# Nanobody mutations against a DUF4430 domain-containing protein

The target is a DUF4430 domain-containing protein from a candidate division KSB1 bacterium.

Target sequence: MTIRHTRLKWFLSLFFVLLGWSFTAAQTANEVSVTIEIFADSTNHLVATLRVPAGANAREVMDKHFKMDYADFTHRFVSGIAGFKAAAKDRKFWKLEIDGEASKVGIAEVKITKPMRLRWVMASF

Starting nanobody, numbered sequentially along the chain: QVQLQESGGGLVQPGGSLRLSCAASGSPLEYYQVGWYRQPPGKQREWVATIDLDSDTDYADSVKGRFAISRDNAKNTVYLQMNDLKPEDTAVYYCNAIYKSTASWGQGTQVTVSS

Here is the predicted structure of the unmutated complex.
């Protein structure tokens, strides 16, 4: 009995090492970190770090973790995040920055293929 | 990178009409939320009307029923039809376009409503 448990533990340990190596490689290939920063105003901001599947669509990640409001039915124009709405009548919009630079594409076109920081700022215009 | 140019302003008598144009270059305006804003003499710039990506419209209470915003994607242009103009509609009118992380203003067109 003890010898079988020892052999089983050693066999399972070897099995886990091989599966762990494959699992680690697959998990590394399958997940990346994304930091999401939301600055609604000087007193209302949030920072969250998530692990997501590599190649994840950033809009889908936002939709899963935050209350998102859109100005269009195709969900290309963000009008609200976490209950903070950016109204054109107030000359406000949600500006997206990727790794510290203003994004040249909308959230629906962003894929999370490497670790990155998505920063949303309620900006005036 | 969108560039906006307003036109169609001028002097008009009370009760008259004008149509403002906001012509865009550098990017298709159909992907933008577009709005008209105005700055009356000595006052802050105020919102007038918005047309969203779905062509749904919204208006300030002071212009509802008198002004109509519309979009012609083939001409890459947004319009503001202004009817039943009043002296208080006197302002520099600006269009604004918002897409992604960019907000762009035109240079403005003067509207003066006076007898």
């Amino acid at each position: 009995m003890t010898i079988r448990h020892t052999r089983l533990k050693w066999f399972l340990s070897l099995f886990f090492v091989l599966l762990g190596w494959s699992f680690t490689a697959a998990q590394t290939a399958n997940e990346v970190s994304v930091t999401i920063e939301i600055f609604a105003d000087s007193t209302n901001h949030l920072v969250a770090t998530l692990r997501v599947p590599a190649g994840a669509n950033a809009r889908e990640v936002m939709d899963k973790h935050f209350k998102m409001d859109y100005a269009d039915f195709t969900h290309r124009f963000v009008s609200g995040i976490a209950g903070f709405k950016a109204a054109a009548k107030d000359r406000k919009f949600w500006k997206l920055e990727i790794d510290g630079e203003a994004s040249k594409v909308g959230i629906a076109e962003v894929k999370i293929t490497k670790p990155m920081r998505l920063r949303w700022v309620m900006a005036s215009f | 990178q969108v560039q906006l140019q307003e036109s169609g302003g001028g002097l008009v008598q009370p009760g008259g009409s004008l149509r403002l144009s906001c012509a865009a270059s550098g990017s298709p305006l159909e992907y933008y939320q577009v709005g008209w804003y105005r700055q009356p003499p000595g006052k802050q710039r105020e919102w007038v009307a918005t047309i969203d990506l779905d062509s749904d419209t919204d208006y300030a209470d002071s212009v509802k029923g008198r002004f109509a915003i519309s979009r012609d994607n083939a001409k890459n242009t947004v319009y503001l039809q202004m009817n039943d103009l009043k002296p208080e509609d006197t302002a520099v009118y600006y269009c604004n376009a918002i897409y992604k992380s960019t907000a762009s203003w035109g240079q403005g067109t003067q509207v003066t409503v006076s007898s």

Every structure and outcome here is a computed prediction, with no experimental check.

## CDR2 and the aromatic patch

The first candidate makes D54V in the binder's CDR2, where the aspartate lies against target D72 and F73 and hydrogen bonds to the F73 backbone. D54V is expected to lower affinity relative to the reference, meaning the best design so far, which here is the starting one. The model cannot place this variant reliably. A branched, nonpolar side chain may be a poor match for exposed backbone.

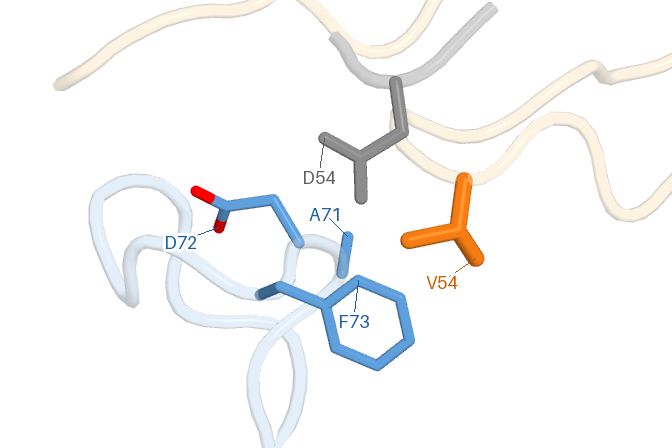
D54V near target A71, D72 and F73, with the old side chain in gray, the new one in orange and target residues in blue. In every panel, a dashed line is a polar contact in that particular model; the discussion ignores those that don't recur across predictions.

Next is I98V in CDR3, where the isoleucine rests on the target's aromatic patch of F77, F93 and F125. Carrying I98V, the predicted complex appears more stable than the reference. Valine reaches the same rings with one carbon fewer. It may fit more easily, though the contacts show no difference. I98V is carried forward.

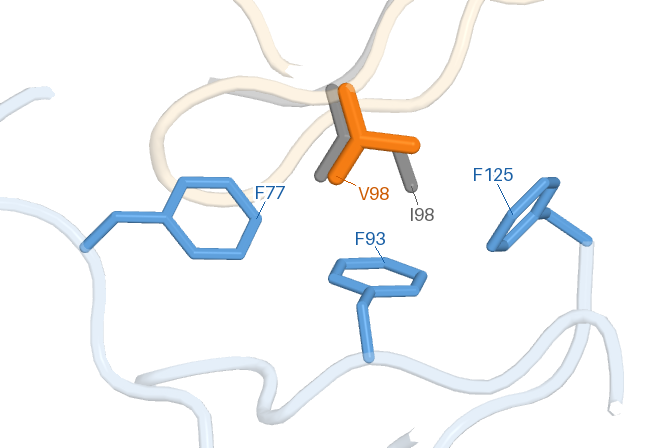
I98V among target F77, F93 and F125.

Q33F changes a CDR1 glutamine that leans on target F77. It would seem that Q33F leaves predicted affinity far lower, and no dependable binding pose emerges. Pairing aromatic rings can be favorable, but phenylalanine is rigid and may lack room where a flexible glutamine fits.

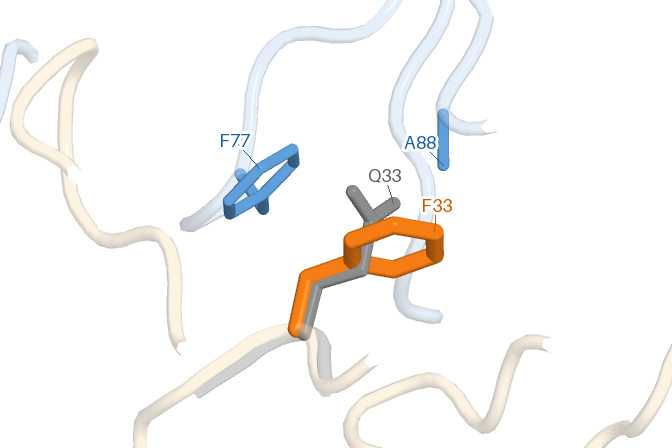
Q33F laid onto the earlier design's pose, with target F77 and A88.

Binder T102, in CDR3, only grazes target F93, and the next candidate makes it T102V. Judged against the reference, T102V confers greatly diminished binding in the model, with no trustworthy pose. Valine has nearly the shape of threonine, so the missing hydroxyl may matter to the loop's conformation. The faint target contact does not explain the loss.

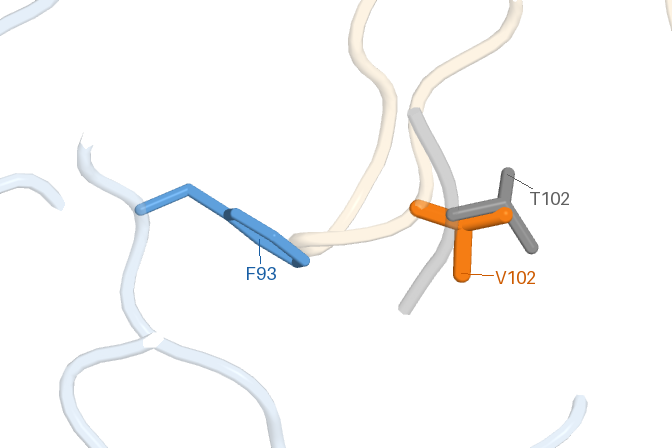
T102V laid onto the earlier design's pose, beside target F93.

D54S revisits the binder aspartate that touches target D72 and F73 and bonds to the F73 backbone. This mutation is expected to lower affinity sharply, and the placement is again uncertain. Being small and polar is apparently not enough here, so aspartate's particular shape or charge may count.

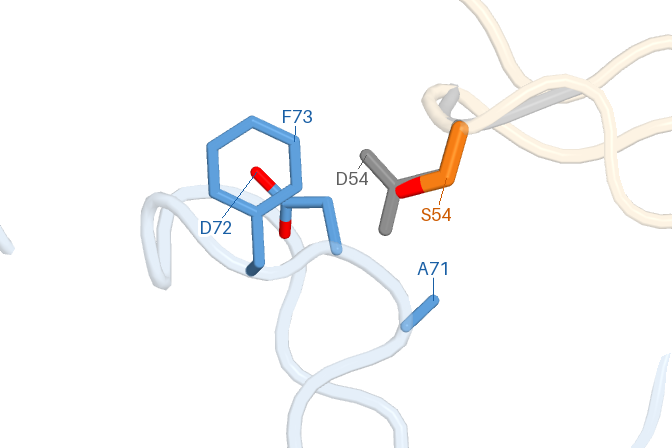
D54S laid onto the earlier design's pose, with target A71, D72 and F73.

## CDR3 along the target's S103 to G106 loop

K100Y replaces a binder lysine that, in the current reference, contacts target V105. Carrying K100Y, the modelled complex appears more stable. The tyrosine lies over target V105 and G106, and its backbone hydrogen bonds to the backbone of target L96. Meanwhile, binder S101 loses its own bond to L96, and binder D54 sits near the like charge of target D72.

A flat ring plausibly suits this loop because glycine has no side chain to obstruct it. Removing a positive charge near target K104 may also help. K100Y joins I98V in the reference.

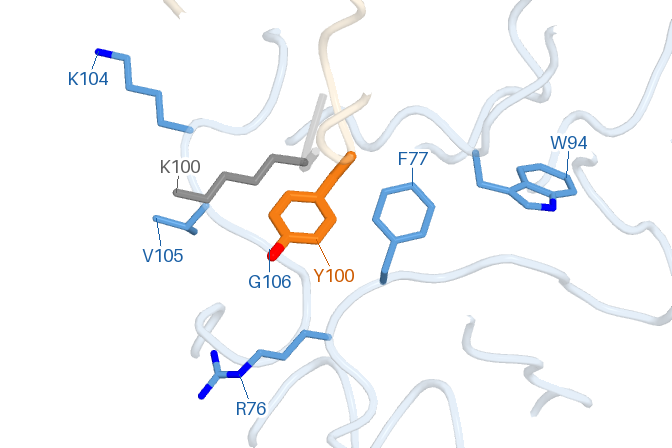
K100Y with target R76, F77, W94, K104, V105 and G106.

Next door, S101R changes a binder serine that nestles against target A102 and S103 and hydrogen bonds to the S103 backbone. It would seem that S101R leaves predicted affinity lower. Arginine merely brushes target F93, K95, A102, S103 and K104, and binder A103 loses contact with target F93. Binder Y100 picks up contacts with target S103 and K104, including a hydrogen bond, but these apparently do not make up for the serine's close fit.

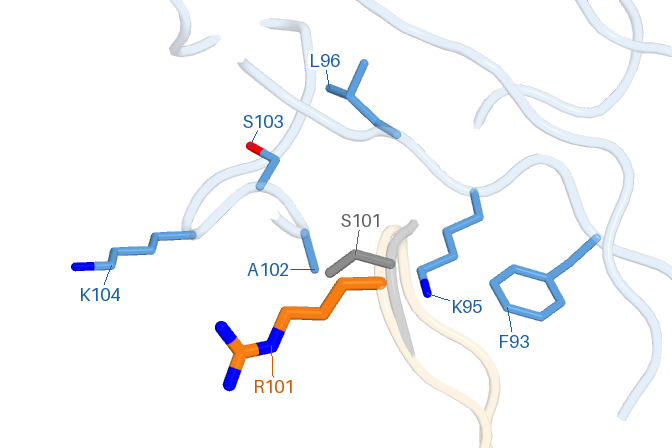
S101R with target F93, K95, L96, A102, S103 and K104.

## CDR2 beside target F73 and A88

D54Y replaces the binder aspartate that still touches target D72 and F73, bonds to the F73 backbone and now has D72's negative charge close by. Judged against the reference, D54Y confers much weaker predicted binding. Tyrosine keeps the packing and a hydrogen bond to that backbone while removing the charge repulsion, so the contacts do not account for the result. That bond alone is evidently insufficient.

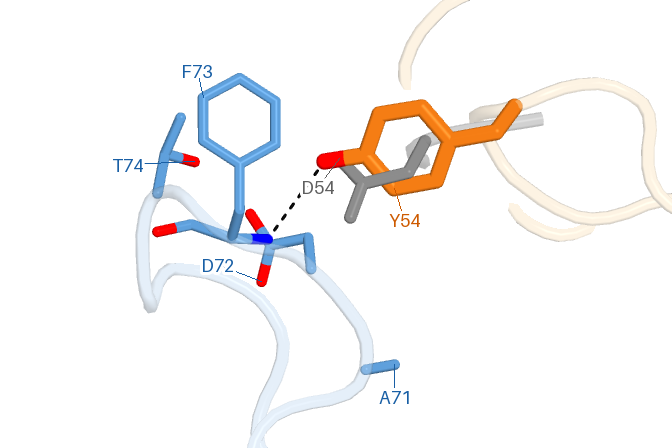
D54Y with target A71, D72, F73 and T74.

D54W puts a larger ring in place of the same aspartate, with its contacts to target D72 and F73. It is expected to lower affinity by a wide margin. Tryptophan touches both residues but makes no bond to the F73 backbone, and binder S101 slips off target A102. With valine, serine and both aromatics all trailing, aspartate may offer a combination of shape and polarity that also supports the CDR2 turn.

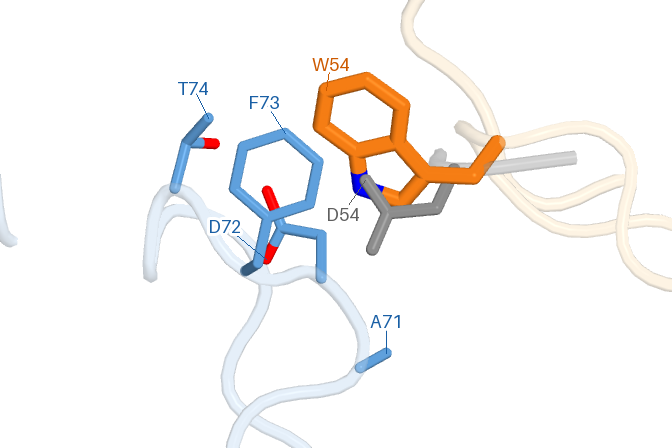
D54W with target A71, D72, F73 and T74.

T50P alters the start of CDR2, where the binder's threonine sits against A88 in a target helix. Carrying T50P, the predicted complex appears far less stable than the reference, and the model settles on no convincing pose. Proline lacks a backbone NH and restricts the chain's geometry, so it probably disturbs the nanobody strand leading into the loop.

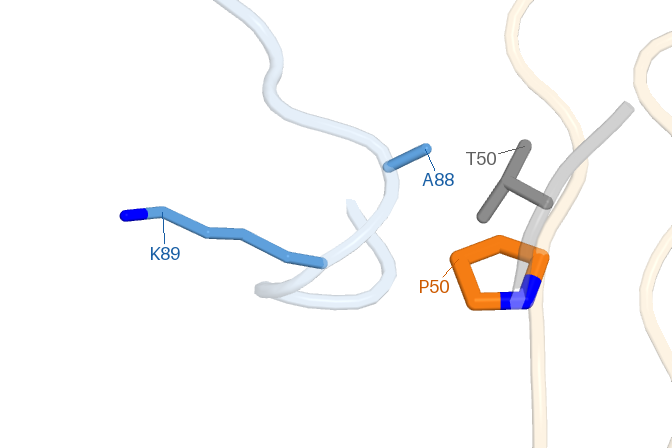
T50P beside target A88 and K89.

## CDR3 and CDR1 around the phenylalanines

V98I restores the original isoleucine where the binder's valine touches target F77, F93 and F125. It would seem that V98I leaves predicted affinity about where it was. Isoleucine meets the same rings, and binder S101 regains its bond to the target L96 backbone. Valine's earlier advantage does not show with Y100 present, suggesting that either branched hydrophobic residue can serve. The reference keeps V98.

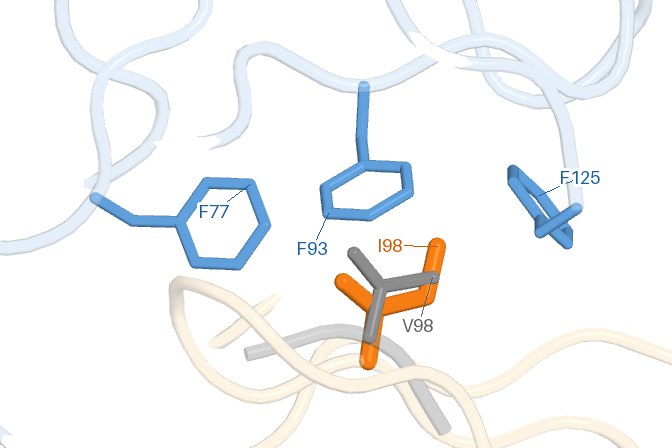
V98I among target F77, F93 and F125.

S101E changes the binder serine that fits against target A102 and S103 and bonds to the S103 backbone. Judged against the reference, S101E confers diminished binding in the model. Glutamate only skims the surrounding target residues, forming no salt bridge with K95 or K104. Binder A103 again leaves target F93, although binder R45 is no longer close to the like charge of target R91. Since both charges fare worse at position 101, the likelier problem is a long side chain displacing a snug serine and its hydrogen bond.

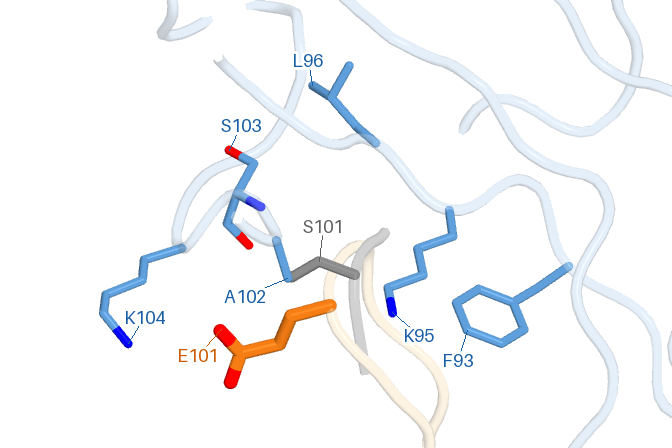
S101E with target F93, K95, L96, A102, S103 and K104.

Q33I offers another replacement for the binder glutamine on target F77. It is expected to lower affinity. Isoleucine still reaches F77, but binder T50 loses its contact with target A88. Together with Q33F, this suggests that a slender, flexible side chain suits the spot better than extra hydrophobic surface.

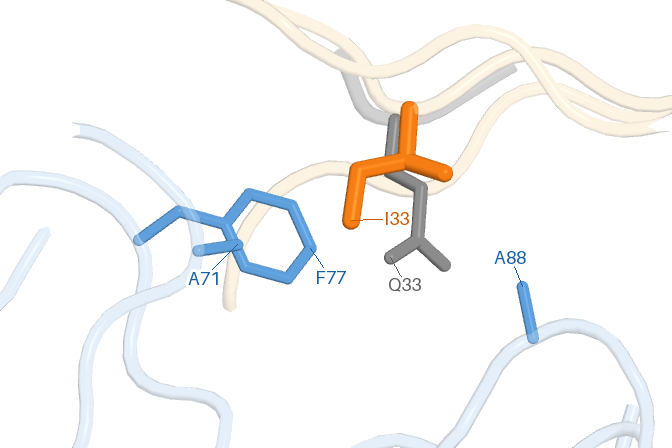
Q33I with target A71, F77 and A88.

N96M changes the asparagine at the base of the binder's CDR3, which rests against target F125. Carrying N96M, the modelled complex appears much less stable than the reference and has no well-defined pose. Methionine often pairs well with aromatic rings, but its length may crowd a site that binder Y37, V98, A103 and W105 already share.

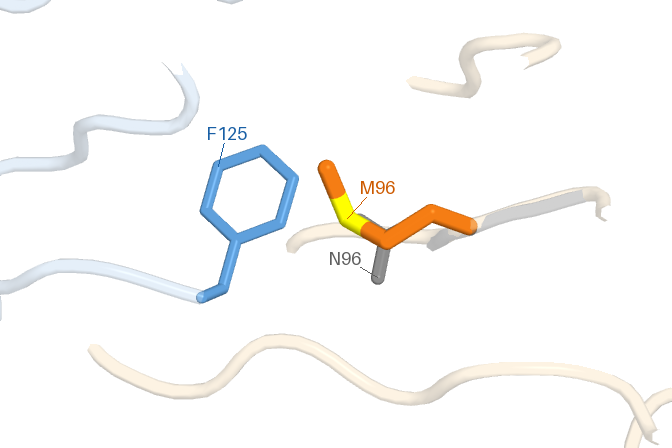
N96M laid onto the earlier design's pose, beside target F125.

## CDR2 between target D72 and F77

L53R replaces a binder leucine that contacts both target D72 and F77. It would seem that L53R leaves predicted affinity lower. Arginine keeps those contacts and forms a salt bridge with D72, but it also comes close to the positive target R76. Binder D54 is no longer near D72's charge, and binder S101 loses target A102. An exposed salt bridge often gains little, and here it may not offset the repulsion and the loss of leucine's nonpolar fit.

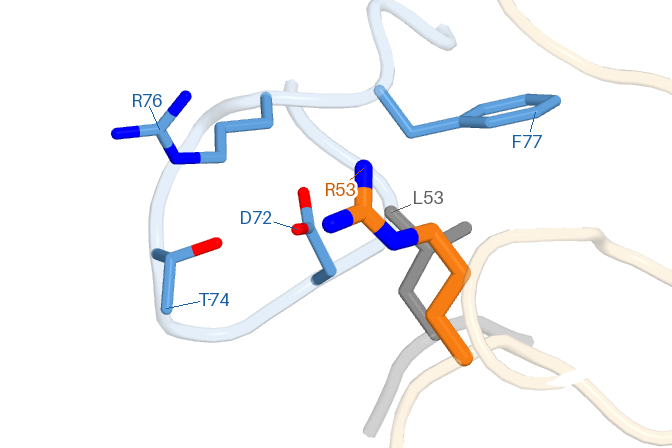
L53R with target D72, T74, R76 and F77.

L53T shortens the same leucine between target D72 and F77. Judged against the reference, L53T confers poorer predicted binding. Threonine hardly reaches D72 and loses F77 altogether. Both substitutions are consistent with a preference for an uncharged side chain long enough to cover the F77 ring.

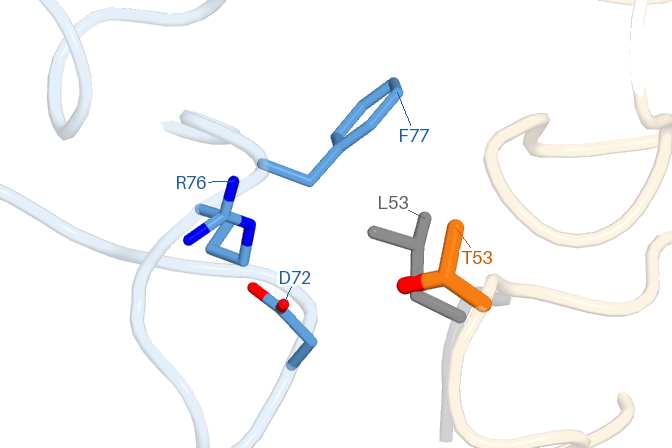
L53T with target D72, R76 and F77.

## CDR3 near target F77 and K104

Y99D changes a binder tyrosine that makes only glancing contact with target F77, F93, K104 and V105. Y99D is expected to raise affinity substantially. The aspartate itself just brushes F77 and F93, but neighboring binder Y100 now also lies against target S103 and K104 and hydrogen bonds to the K104 backbone.

Removing a bulky, little-used ring may let CDR3 settle closer. A negative charge may also suit this lysine-bearing region, although no salt bridge appears. S101R produced the same Y100 contacts and fared worse, so they cannot guarantee a gain. Y99D is carried forward.

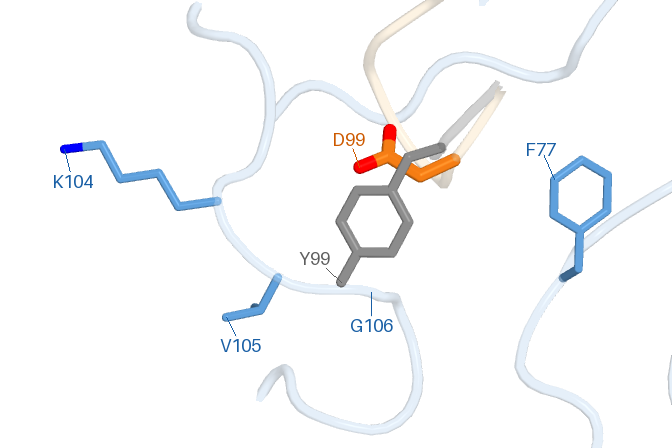
Y99D with target F77, K104, V105 and G106.

D99W replaces that binder aspartate, lightly touching target F77 and F93, with tryptophan. Carrying D99W, the predicted complex appears far less stable than the reference. The ring only grazes target F77 and K104. Binder Y100 gains contact with target R76 but loses S103 and its backbone bond to L96, while binder D54 is no longer near the charge of target D72. As with the original tyrosine, bulk at position 99 seems to keep Y100 from its best placement.

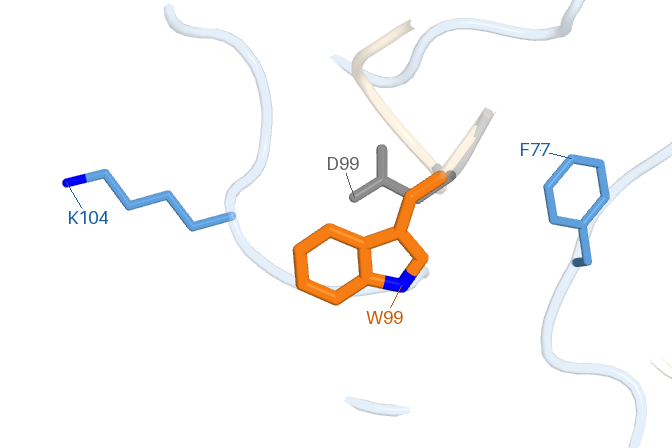
D99W with target F77 and K104.

## What the target wants from a binder

The best design carries I98V+Y99D+K100Y. It is predicted to bind far better than the starting nanobody, and its interface is modelled with confidence.

Final sequence: QVQLQESGGGLVQPGGSLRLSCAASGSPLEYYQVGWYRQPPGKQREWVATIDLDSDTDYADSVKGRFAISRDNAKNTVYLQMNDLKPEDTAVYYCNAVDYSTASWGQGTQVTVSS

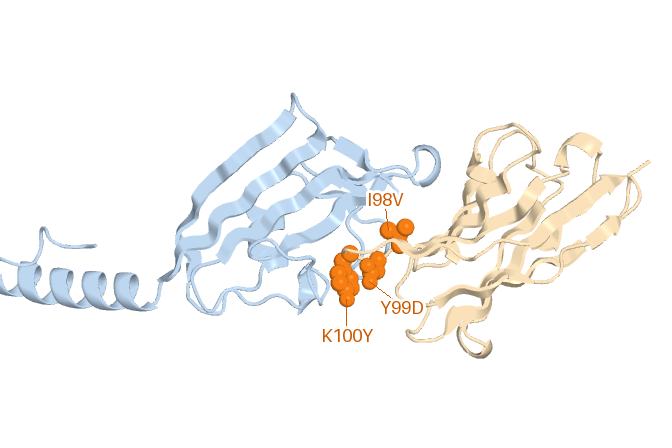
The final complex, with the target in pale blue, the binder in pale orange and side chains that differ from the start as orange spheres.

The predictions favor a CDR3 that covers the target's phenylalanines and follows the adjacent loop closely. Binder position 98 suits valine or isoleucine against target F77, F93 and F125. Position 99 does best with a small, acidic aspartate. Tyrosine at 100 lies along target S103 to G106, with hydrogen bonds to the L96 and K104 backbones, while serine at 101 bonds to the target S103 backbone. The binder's small polar N96 and T102 are worth keeping.

In the other loops, the model prefers flexible Q33 and hydrophobic L53 on target F77, T50 on target A88, and D54 at the target F73 backbone despite the nearby negative charge. Binder framework residues Y37, W47 and W105 extend the interface over target A88, K89, R91 and F125, though no candidate tests them.

The changes to avoid in the binder, going by these predictions, are large rings at 33, 54 or 99, long side chains at 96 or 101, and proline at 50. Extra hydrophobicity or a new salt bridge is no assurance of improvement, and even modest swaps such as T102V and D54S carry a large predicted cost.